The target is the PTS sugar transporter subunit IIB from Lactobacillus.

Target sequence: MKIVAVCGMGMGSSLIAKMNIDSILNEKGIEGTVENCDVGSVSGHPADWYVATQEIANNMPEEFKKRTIILHDFVNKDEMEKELSKYLF

Starting antibody Fv, numbered sequentially along each chain: VH: EVQLLESGGGLVQPGGSLRLSCAASGFDFDDHAMSWVRQAPGKGLEWVSTISAFEDNTYDAESVKGRFTISRDNSKNTLYLQMNSLRAEDTAVYYCAKNPSSLKFEEEEEENPPWGQGTLVTVSS VL: QSALTQPRSVSGSPGQSVTISCTGTRSLSGSSYDVSWYQQHPGKAPKVIIYDDDKRPSGVPDRFSGSKSGNTASLTISGLQAEDEADYYCSAWVFGKMLFGGGTKVTVL

A model of the two together, with the target as the first chain:
Amino acid sequence: MKIVAVCGMGMGSSLIAKMNIDSILNEKGIEGTVENCDVGSVSGHPADWYVATQEIANNMPEEFKKRTIILHDFVNKDEMEKELSKYLF
Amino acid sequence: EVQLLESGGGLVQPGGSLRLSCAASGFDFDDHAMSWVRQAPGKGLEWVSTISAFEDNTYDAESVKGRFTISRDNSKNTLYLQMNSLRAEDTAVYYCAKNPSSLKFEEEEEENPPWGQGTLVTVSS
Amino acid sequence: QSALTQPRSVSGSPGQSVTISCTGTRSLSGSSYDVSWYQQHPGKAPKVIIYDDDKRPSGVPDRFSGSKSGNTASLTISGLQAEDEADYYCSAWVFGKMLFGGGTKVTVL
């Protein structure tokens, strides 16, 4: 399983999301690869799932939106765990 | 229209087996974890088993562990429950369920599926 | 054994409000979850009336409202009507488990 965290151009916030998702997968014993990119680079980062805020997801190419989980922020690990569990676990 | 339709229930003797099916339509079935939930006559709702969207990871209630096997066929949008070594306490209406949510991009406009009518399993000698 | 605790019954007169609590037990301590509420009339399948703690599906009257504070969620039915007499279940999706409370019977006097 591969997950890509997507942020706005010039923001570092997707790295925080990557770190939190890596931690969650490890705690749950789920094998997976997590990457981060900005929205302008998403076509070069094919994945099974993407995570983004609503605003960023609106700017993603249409073919990626179906597999995009919406988060309110990338620092709230409890929310991330909750939302990922609805679709992945 | 979003729908879940359960089938395969019936009358069976203790120790017998049944396979339940749940046909899903109107949402992206392969993107979601799915569960079976049962309700014994006059009792509350009880979670039975869950299968994840990826890797087919499964989680079973302790009361059914080792006897029931949840599975899915995403090409047919169908969820299954293989029930073996049935006991009288397994008598219930069985429902399939998707977790209601609004935090996936496409699902912000998608209605959560209503539960179907369920399928009755009666275990009696 | 339910990880979510509900009162067995509540009652009210038409036009009044009733509130049903749903409290996570210690086994859910440290877990983050959203609560859903289901309404079930006799002989019928359960119906989602609240999801994500406080959101109503299309077609559910606005007299149904949900809230959550700490590990306790609440369903409030204002302007109580005869058709609201039913069983109500809270539910949470926690790491592959779809947990349910024991259910609350609402009686309209």

Every structure and binding outcome here is a computed prediction, not a measurement.

## Mutant 1

Do heavy-chain phenylalanine 54 to tyrosine and light-chain aspartate 34 to glutamine make a better or a worse binder? A worse one, by prediction.

In the starting design, heavy-chain Phe54 rests against target Asp48 and Trp49, while light-chain Asp34 forms salt bridges with target Lys82 and Lys86. Neutral glutamine gives up that charge pairing, a plausible cost, though the mutant cannot be placed reliably and the tyrosine may also matter. The starting design remains the current lead.

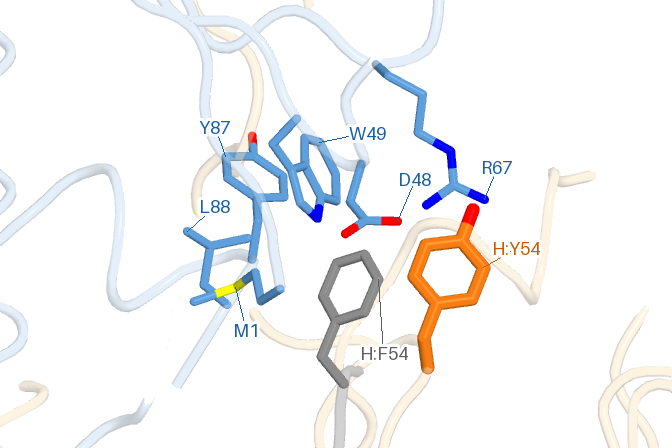
Heavy-chain phenylalanine 54 to tyrosine, with the old side chain gray, the new one orange and target residues, including Asp48, Trp49 and Arg67, blue. Here and below, any dashes link polar atoms that lie close in one sampled model; a bond that most other predictions lack is treated as absent in the text.

## Mutant 2

Could heavy-chain asparagine 57 to arginine and serine 102 to glycine boost affinity? Yes, binding is predicted to improve.

Neither original residue holds a steady target contact. The longer Arg57 reaches target Met1 and Phe89 and hydrogen-bonds to the latter's backbone. Gly102 bonds through its own backbone to target Tyr87, perhaps helped by glycine's flexibility. Elsewhere, heavy-chain Lys104 loses its bond to that tyrosine, and light-chain Tyr33 gains one to target Glu81. Both edits enter the current lead.

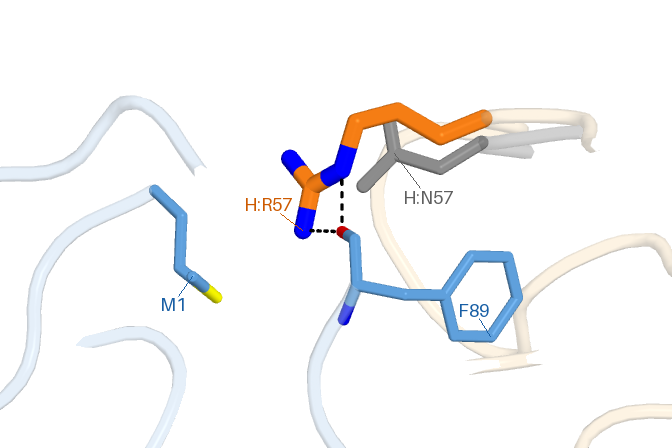
Heavy-chain asparagine 57 to arginine, with target Met1 and Phe89.

## Mutant 3

What's the verdict on heavy-chain threonine 50 to glutamate with light-chain tyrosine 33 to methionine? Unfavourable, with much weaker predicted binding.

In the current lead, heavy-chain Thr50 touches target Phe89, and light-chain Tyr33 lies across target Glu81, Lys82 and Ser85. No dependable pose emerges, but glutamate would put charge beside a nonpolar ring, and methionine lacks the hydroxyl suited to bonding target Glu81.

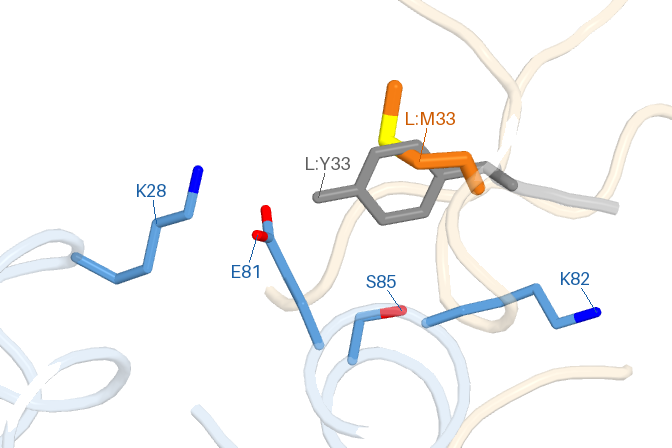
Light-chain tyrosine 33 to methionine, with target Glu81, Lys82 and Ser85.

## Mutant 4

In which direction do heavy-chain serine 52 to proline and serine 101 to lysine push binding? Steeply downward, in the prediction.

Ser52 sits against target Phe89, and Ser101 grazes target Lys86 and Tyr87. Proline may distort its loop, while the new lysine may repel target Lys86. The mutant's placement is too uncertain to tell.

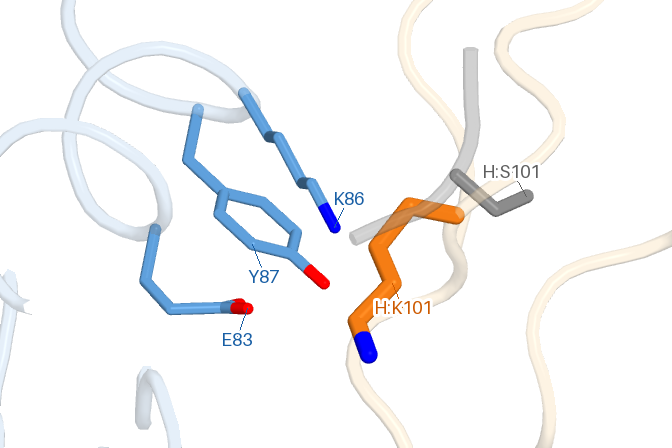
Heavy-chain serine 101 to lysine, with target Glu83, Lys86 and Tyr87.

## Mutant 5

Is the binder better or worse with heavy-chain isoleucine 51 to phenylalanine and arginine 57 to glycine? Far worse, as modelled.

Glycine removes the side chain that reaches target Met1 and Phe89. Ile51 only brushes the latter, so a bulky ring there might instead disturb the antibody's own packing. No trustworthy complex is available to check either idea.

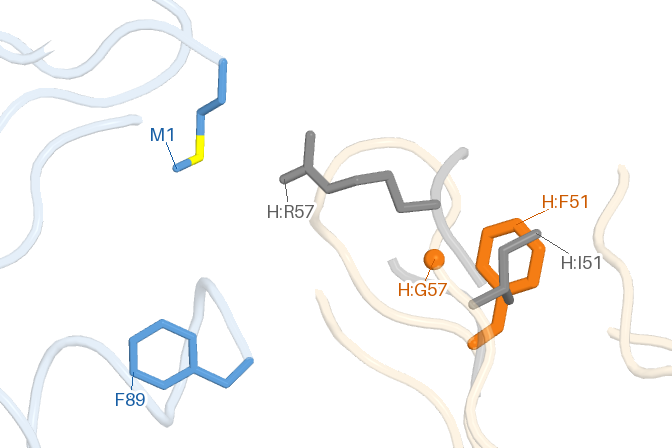
Heavy-chain arginine 57 to glycine and isoleucine 51 to phenylalanine, with target Met1 and Phe89.

## Mutant 6

Could heavy-chain arginine 57 to glycine with light-chain phenylalanine 95 to glutamine strengthen binding? No, predicted binding falls sharply.

Light-chain Phe95 nestles among target Lys28, Ile30, Glu81, Leu84, Ser85 and Leu88. Polar glutamine probably suits this partly hydrophobic pocket poorly. However, the arginine is lost too, and the mutant finds no convincing pose.

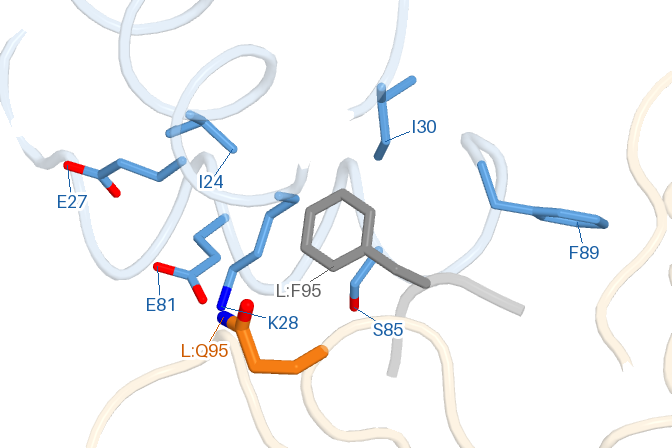
Light-chain phenylalanine 95 to glutamine, with target Lys28, Ile30, Glu81 and Ser85.

## Mutant 7

How should we judge heavy-chain glutamate 107 to valine plus light-chain valine 94 to arginine? Very unfavourably, going by computed binding.

Heavy-chain Glu107 only skims target Tyr87, as light-chain Val94 does target Ser85. These faint contacts do not explain so large a loss, and the new ones are unresolved.

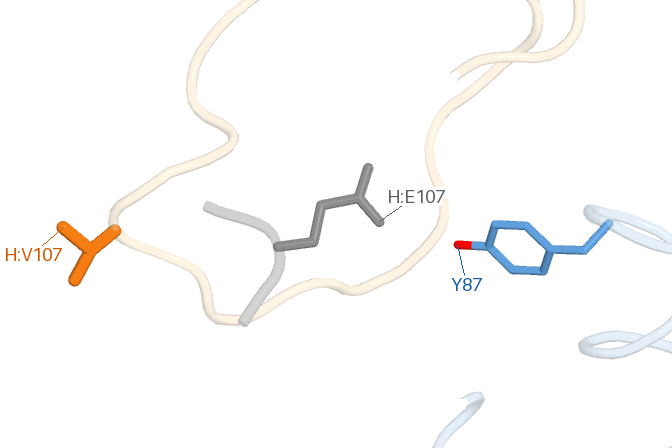
Heavy-chain glutamate 107 to valine, with target Tyr87.

## Mutant 8

Which way do heavy-chain phenylalanine 54 to serine and light-chain glycine 96 to arginine move binding? Far downward, by prediction.

Heavy-chain Phe54 now leans on target Trp49 and Arg67, a surface serine is probably too small to cover. Light-chain Gly96 lies near target Ser85, Leu88 and Phe89, where arginine may not fit. Without a settled pose, both remain inferences.

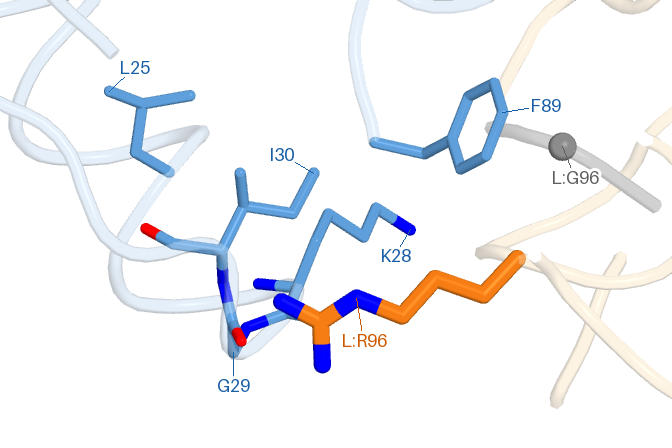
Light-chain glycine 96 to arginine, with target Lys28, Ile30 and Phe89.

## Mutant 9

Do heavy-chain phenylalanine 54 to tyrosine and glycine 102 to tyrosine give a better or a worse binder? A worse one is predicted.

The first edit adds a hydroxyl to the ring lying against target Trp49 and Arg67. The second may restrict the backbone that bonds to target Tyr87. The mutant cannot be positioned with confidence, so either could be responsible.

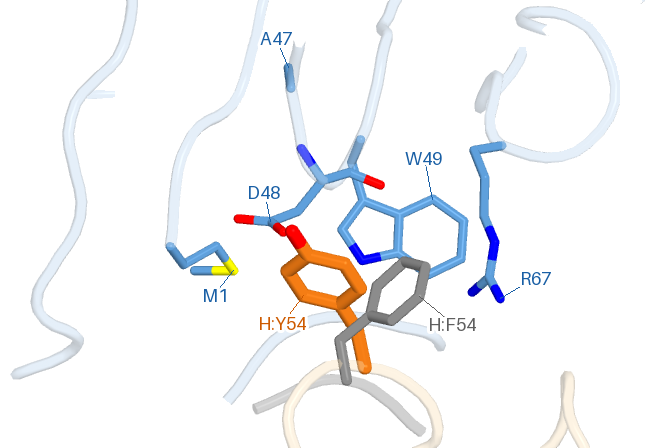
Heavy-chain phenylalanine 54 to tyrosine, with target Asp48, Trp49 and Arg67.

## Mutant 10

Could heavy-chain aspartate 30 to glutamate and phenylalanine 105 to tyrosine raise affinity? No, they are expected to reduce it.

Tyr105 keeps the ring's contacts with target Ala57, Asn58 and Lys65, adds target Gln54 and Ile70, and hydrogen-bonds to that asparagine. Glu30 grazes target Arg67, whereas Asp30 has no steady partner. Meanwhile, heavy-chain Asp31 loses its salt bridge to target Lys66, and heavy-chain Ala33 and Thr50 lose their packing against target Phe89. These losses may outweigh the gains.

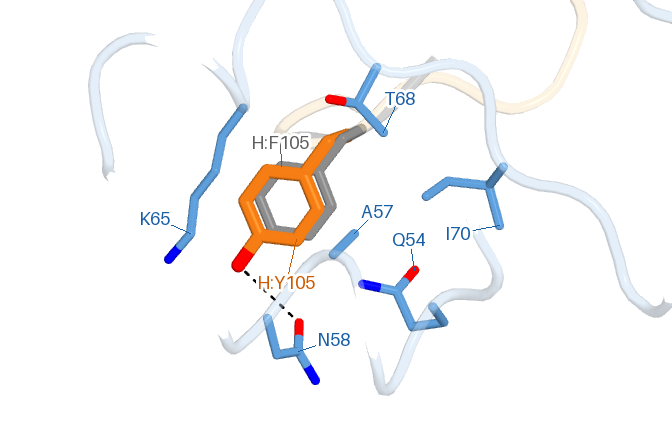
Heavy-chain phenylalanine 105 to tyrosine, with target Ala57, Asn58, Lys65 and Ile70.

## Mutant 11

What's the verdict on heavy-chain asparagine 99 to histidine with light-chain phenylalanine 95 to threonine? Strongly unfavourable: modelled binding is much weaker.

Heavy-chain Asn99 hydrogen-bonds to the backbone of target Lys86, a geometry histidine may not reproduce. Threonine would probably underfill the pocket lined by target Ile30, Leu84 and Leu88. The new contacts cannot be read reliably.

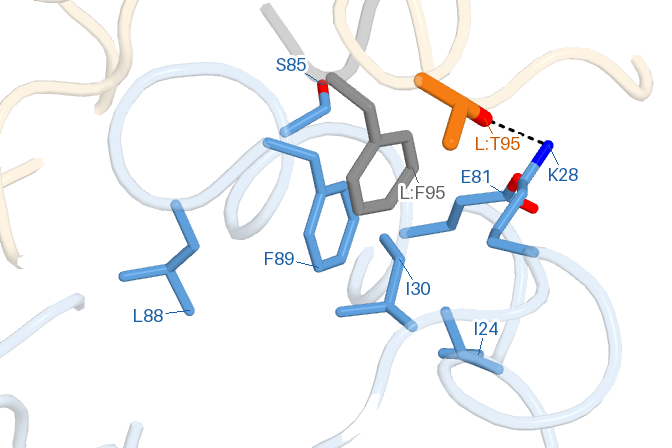
Light-chain phenylalanine 95 to threonine, with target Lys28, Ile30 and Leu88.

## Mutant 12

In which direction do heavy-chain lysine 104 to arginine and light-chain glycine 96 to glutamine push binding? Sharply downward, as computed.

Heavy-chain Lys104 lies against target Tyr87, and arginine preserves its charge. As in mutant 8, replacing light-chain Gly96 comes with no credible pose. That suggests little room near target Leu88 and Phe89, although neither mutant isolates the edit.

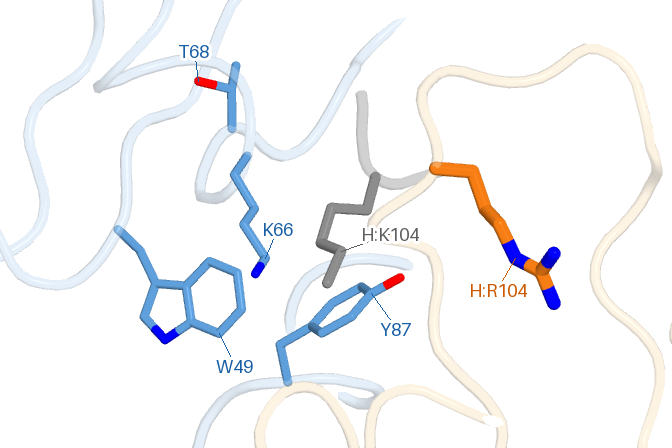
Heavy-chain lysine 104 to arginine, with target Trp49, Lys66 and Tyr87.

## Mutant 13

Is the binder better or worse after heavy-chain lysine 104 to proline and phenylalanine 105 to tyrosine? Better, by prediction.

Where lysine lies against target Tyr87 alone, proline's compact ring also meets target Trp49, Thr68 and Ile69. Tyr105 again adds a hydrogen bond to target Asn58 and contact with target Ile70. Heavy-chain Asp31 loses its salt bridge here too, so that loss alone is unlikely to explain mutant 10. The tyrosine appears in both mutants, suggesting that its partner edit matters. Both edits join the current lead.

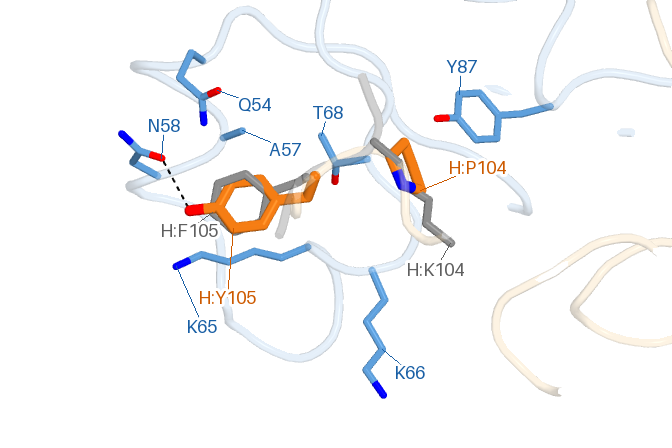
Heavy-chain lysine 104 to proline and phenylalanine 105 to tyrosine, with target Asn58, Thr68 and Tyr87.

## Mutant 14

Could heavy-chain proline 104 to arginine with light-chain leucine 28 to aspartate boost binding? Yes, a gain is predicted.

Heavy-chain Arg104 trades proline's contacts for packing against target Lys66 and a hydrogen bond to its backbone, and heavy-chain Asp31 regains its salt bridge there. Light-chain residue 28 has no steady target contact before or after, yet its neighbours Ser29 and Ser31 now engage target Glu81, perhaps because the loop shifts. Both edits pass into the current lead, casting further suspicion on the glutamine in mutant 12.

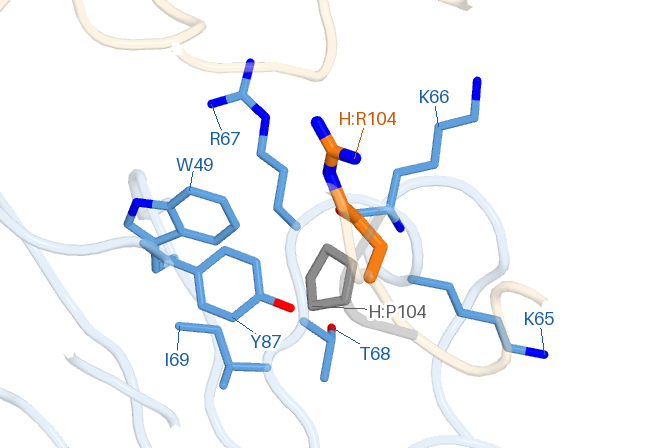
Heavy-chain proline 104 to arginine, with target Trp49, Lys66 and Tyr87.

## Mutant 15

How do heavy-chain glycine 102 to tyrosine and light-chain phenylalanine 95 to leucine fare? Badly, with far weaker predicted binding.

Heavy-chain Gly102 now just brushes target Tyr87, but tyrosine could crowd the loop. Leucine stays hydrophobic yet lacks the broad, flat ring that spans the pocket by target Ile30 and Leu88. With the pose uncertain, either or both may contribute.

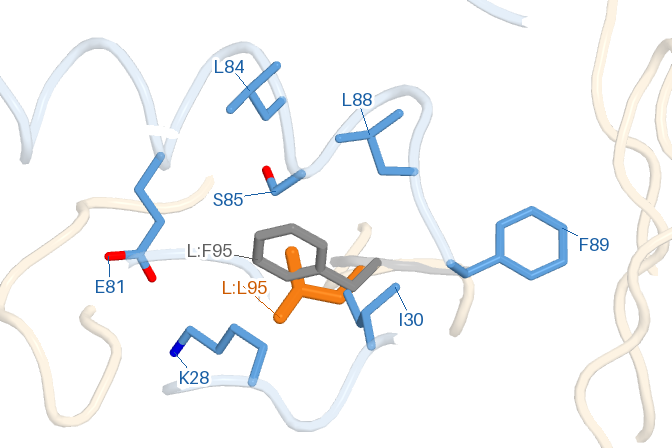
Light-chain phenylalanine 95 to leucine, with target Ile30, Leu84 and Leu88.

## Mutant 16

Where do heavy-chain alanine 33 to isoleucine and phenylalanine 54 to aspartate send binding? A long way down, as modelled.

Ile33 turns a glancing touch into packing against target Tyr87 and Phe89. However, Asp54 abandons target Trp49 and Arg67, and its charge may be unwelcome near target Asp48. Heavy-chain Asn99 and light-chain Trp93 also lose their bonds to the backbone of target Lys86.

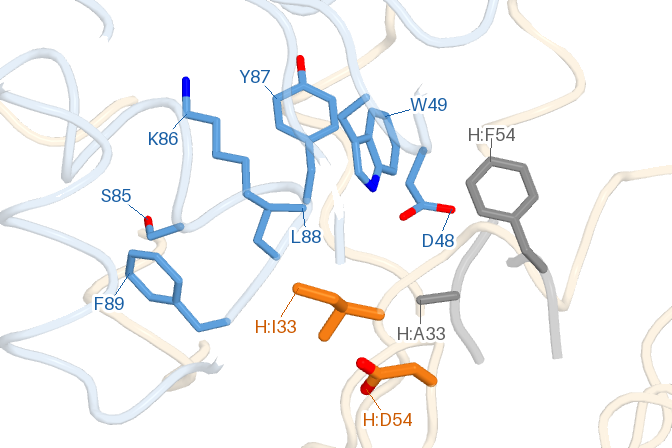
Heavy-chain alanine 33 to isoleucine and phenylalanine 54 to aspartate, with target Trp49, Tyr87 and Phe89.

## Mutant 17

Do heavy-chain arginine 57 to asparagine and leucine 103 to glycine make a better or a worse binder? Worse, the prediction says.

Asn57 retains both the packing and the hydrogen bond at target Phe89 but misses target Met1. Gly103 keeps a backbone bond to target Tyr87 and adds one to target Ile70. Although other bonds form too, heavy-chain Asn99 and light-chain Ser29 lose theirs to target Lys86 and Glu81, respectively. The contacts alone do not settle why this trade loses.

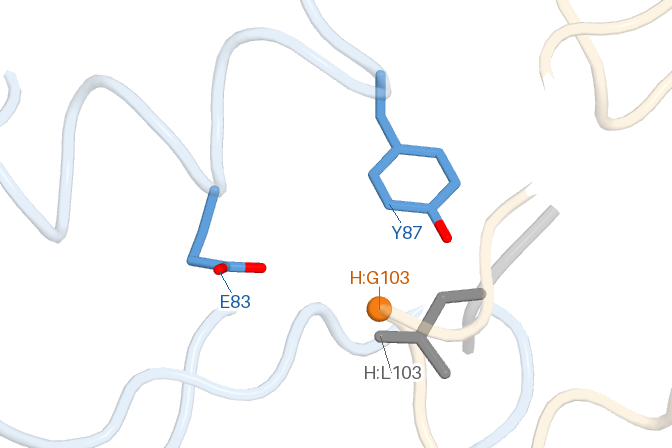
Heavy-chain leucine 103 to glycine, with target Glu83 and Tyr87.

## What the predictions favour

Mutant 14 is the best design overall, predicted to bind far better than the start, with moderate confidence in its interface. It carries heavy-chain Arg57, Gly102, Arg104 and Tyr105, plus light-chain Asp28.

Final sequence: VH: EVQLLESGGGLVQPGGSLRLSCAASGFDFDDHAMSWVRQAPGKGLEWVSTISAFEDRTYDAESVKGRFTISRDNSKNTLYLQMNSLRAEDTAVYYCAKNPSGLRYEEEEEENPPWGQGTLVTVSS VL: QSALTQPRSVSGSPGQSVTISCTGTRSDSGSSYDVSWYQQHPGKAPKVIIYDDDKRPSGVPDRFSGSKSGNTASLTISGLQAEDEADYYCSAWVFGKMLFGGGTKVTVL

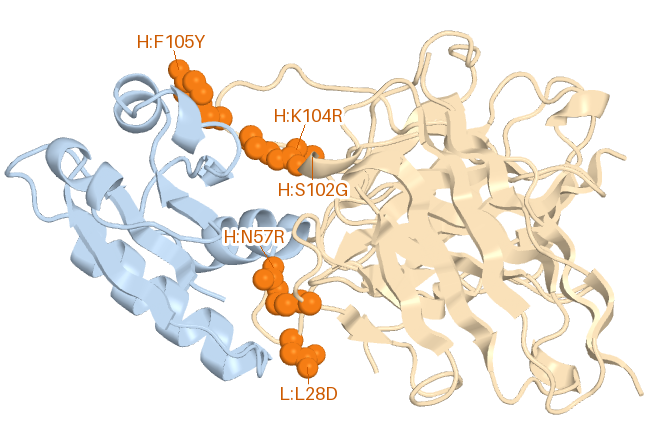
The final complex, with the target pale blue, the binder pale orange and side chains that differ from the start as orange spheres.

Because every edit comes paired, preferences at single positions are inferences. The predictions favour aromatic anchors: light-chain Phe95 among target Ile30, Leu84 and Leu88, heavy-chain Phe54 against target Trp49 and Arg67, and a ring at heavy-chain 105, where tyrosine can bond to target Asn58. They also favour arginine's reach at heavy-chain 57, toward target Met1 and Phe89, and at heavy-chain 104, toward target Lys66, although proline offers useful packing there too.

Around these anchors, aspartates at light-chain 34 and heavy-chain 31 pair with target lysines, light-chain Ser29, Ser31 and Tyr33 bond to target Glu81, and heavy-chain Asn99 bonds to the backbone of target Lys86. The predictions argue against stripping out the rings or these polar partners, replacing the glycines at light-chain 96 and heavy-chain 102 with bulky residues, and placing glutamate or proline at heavy-chain 50 and 52, respectively, beside target Phe89.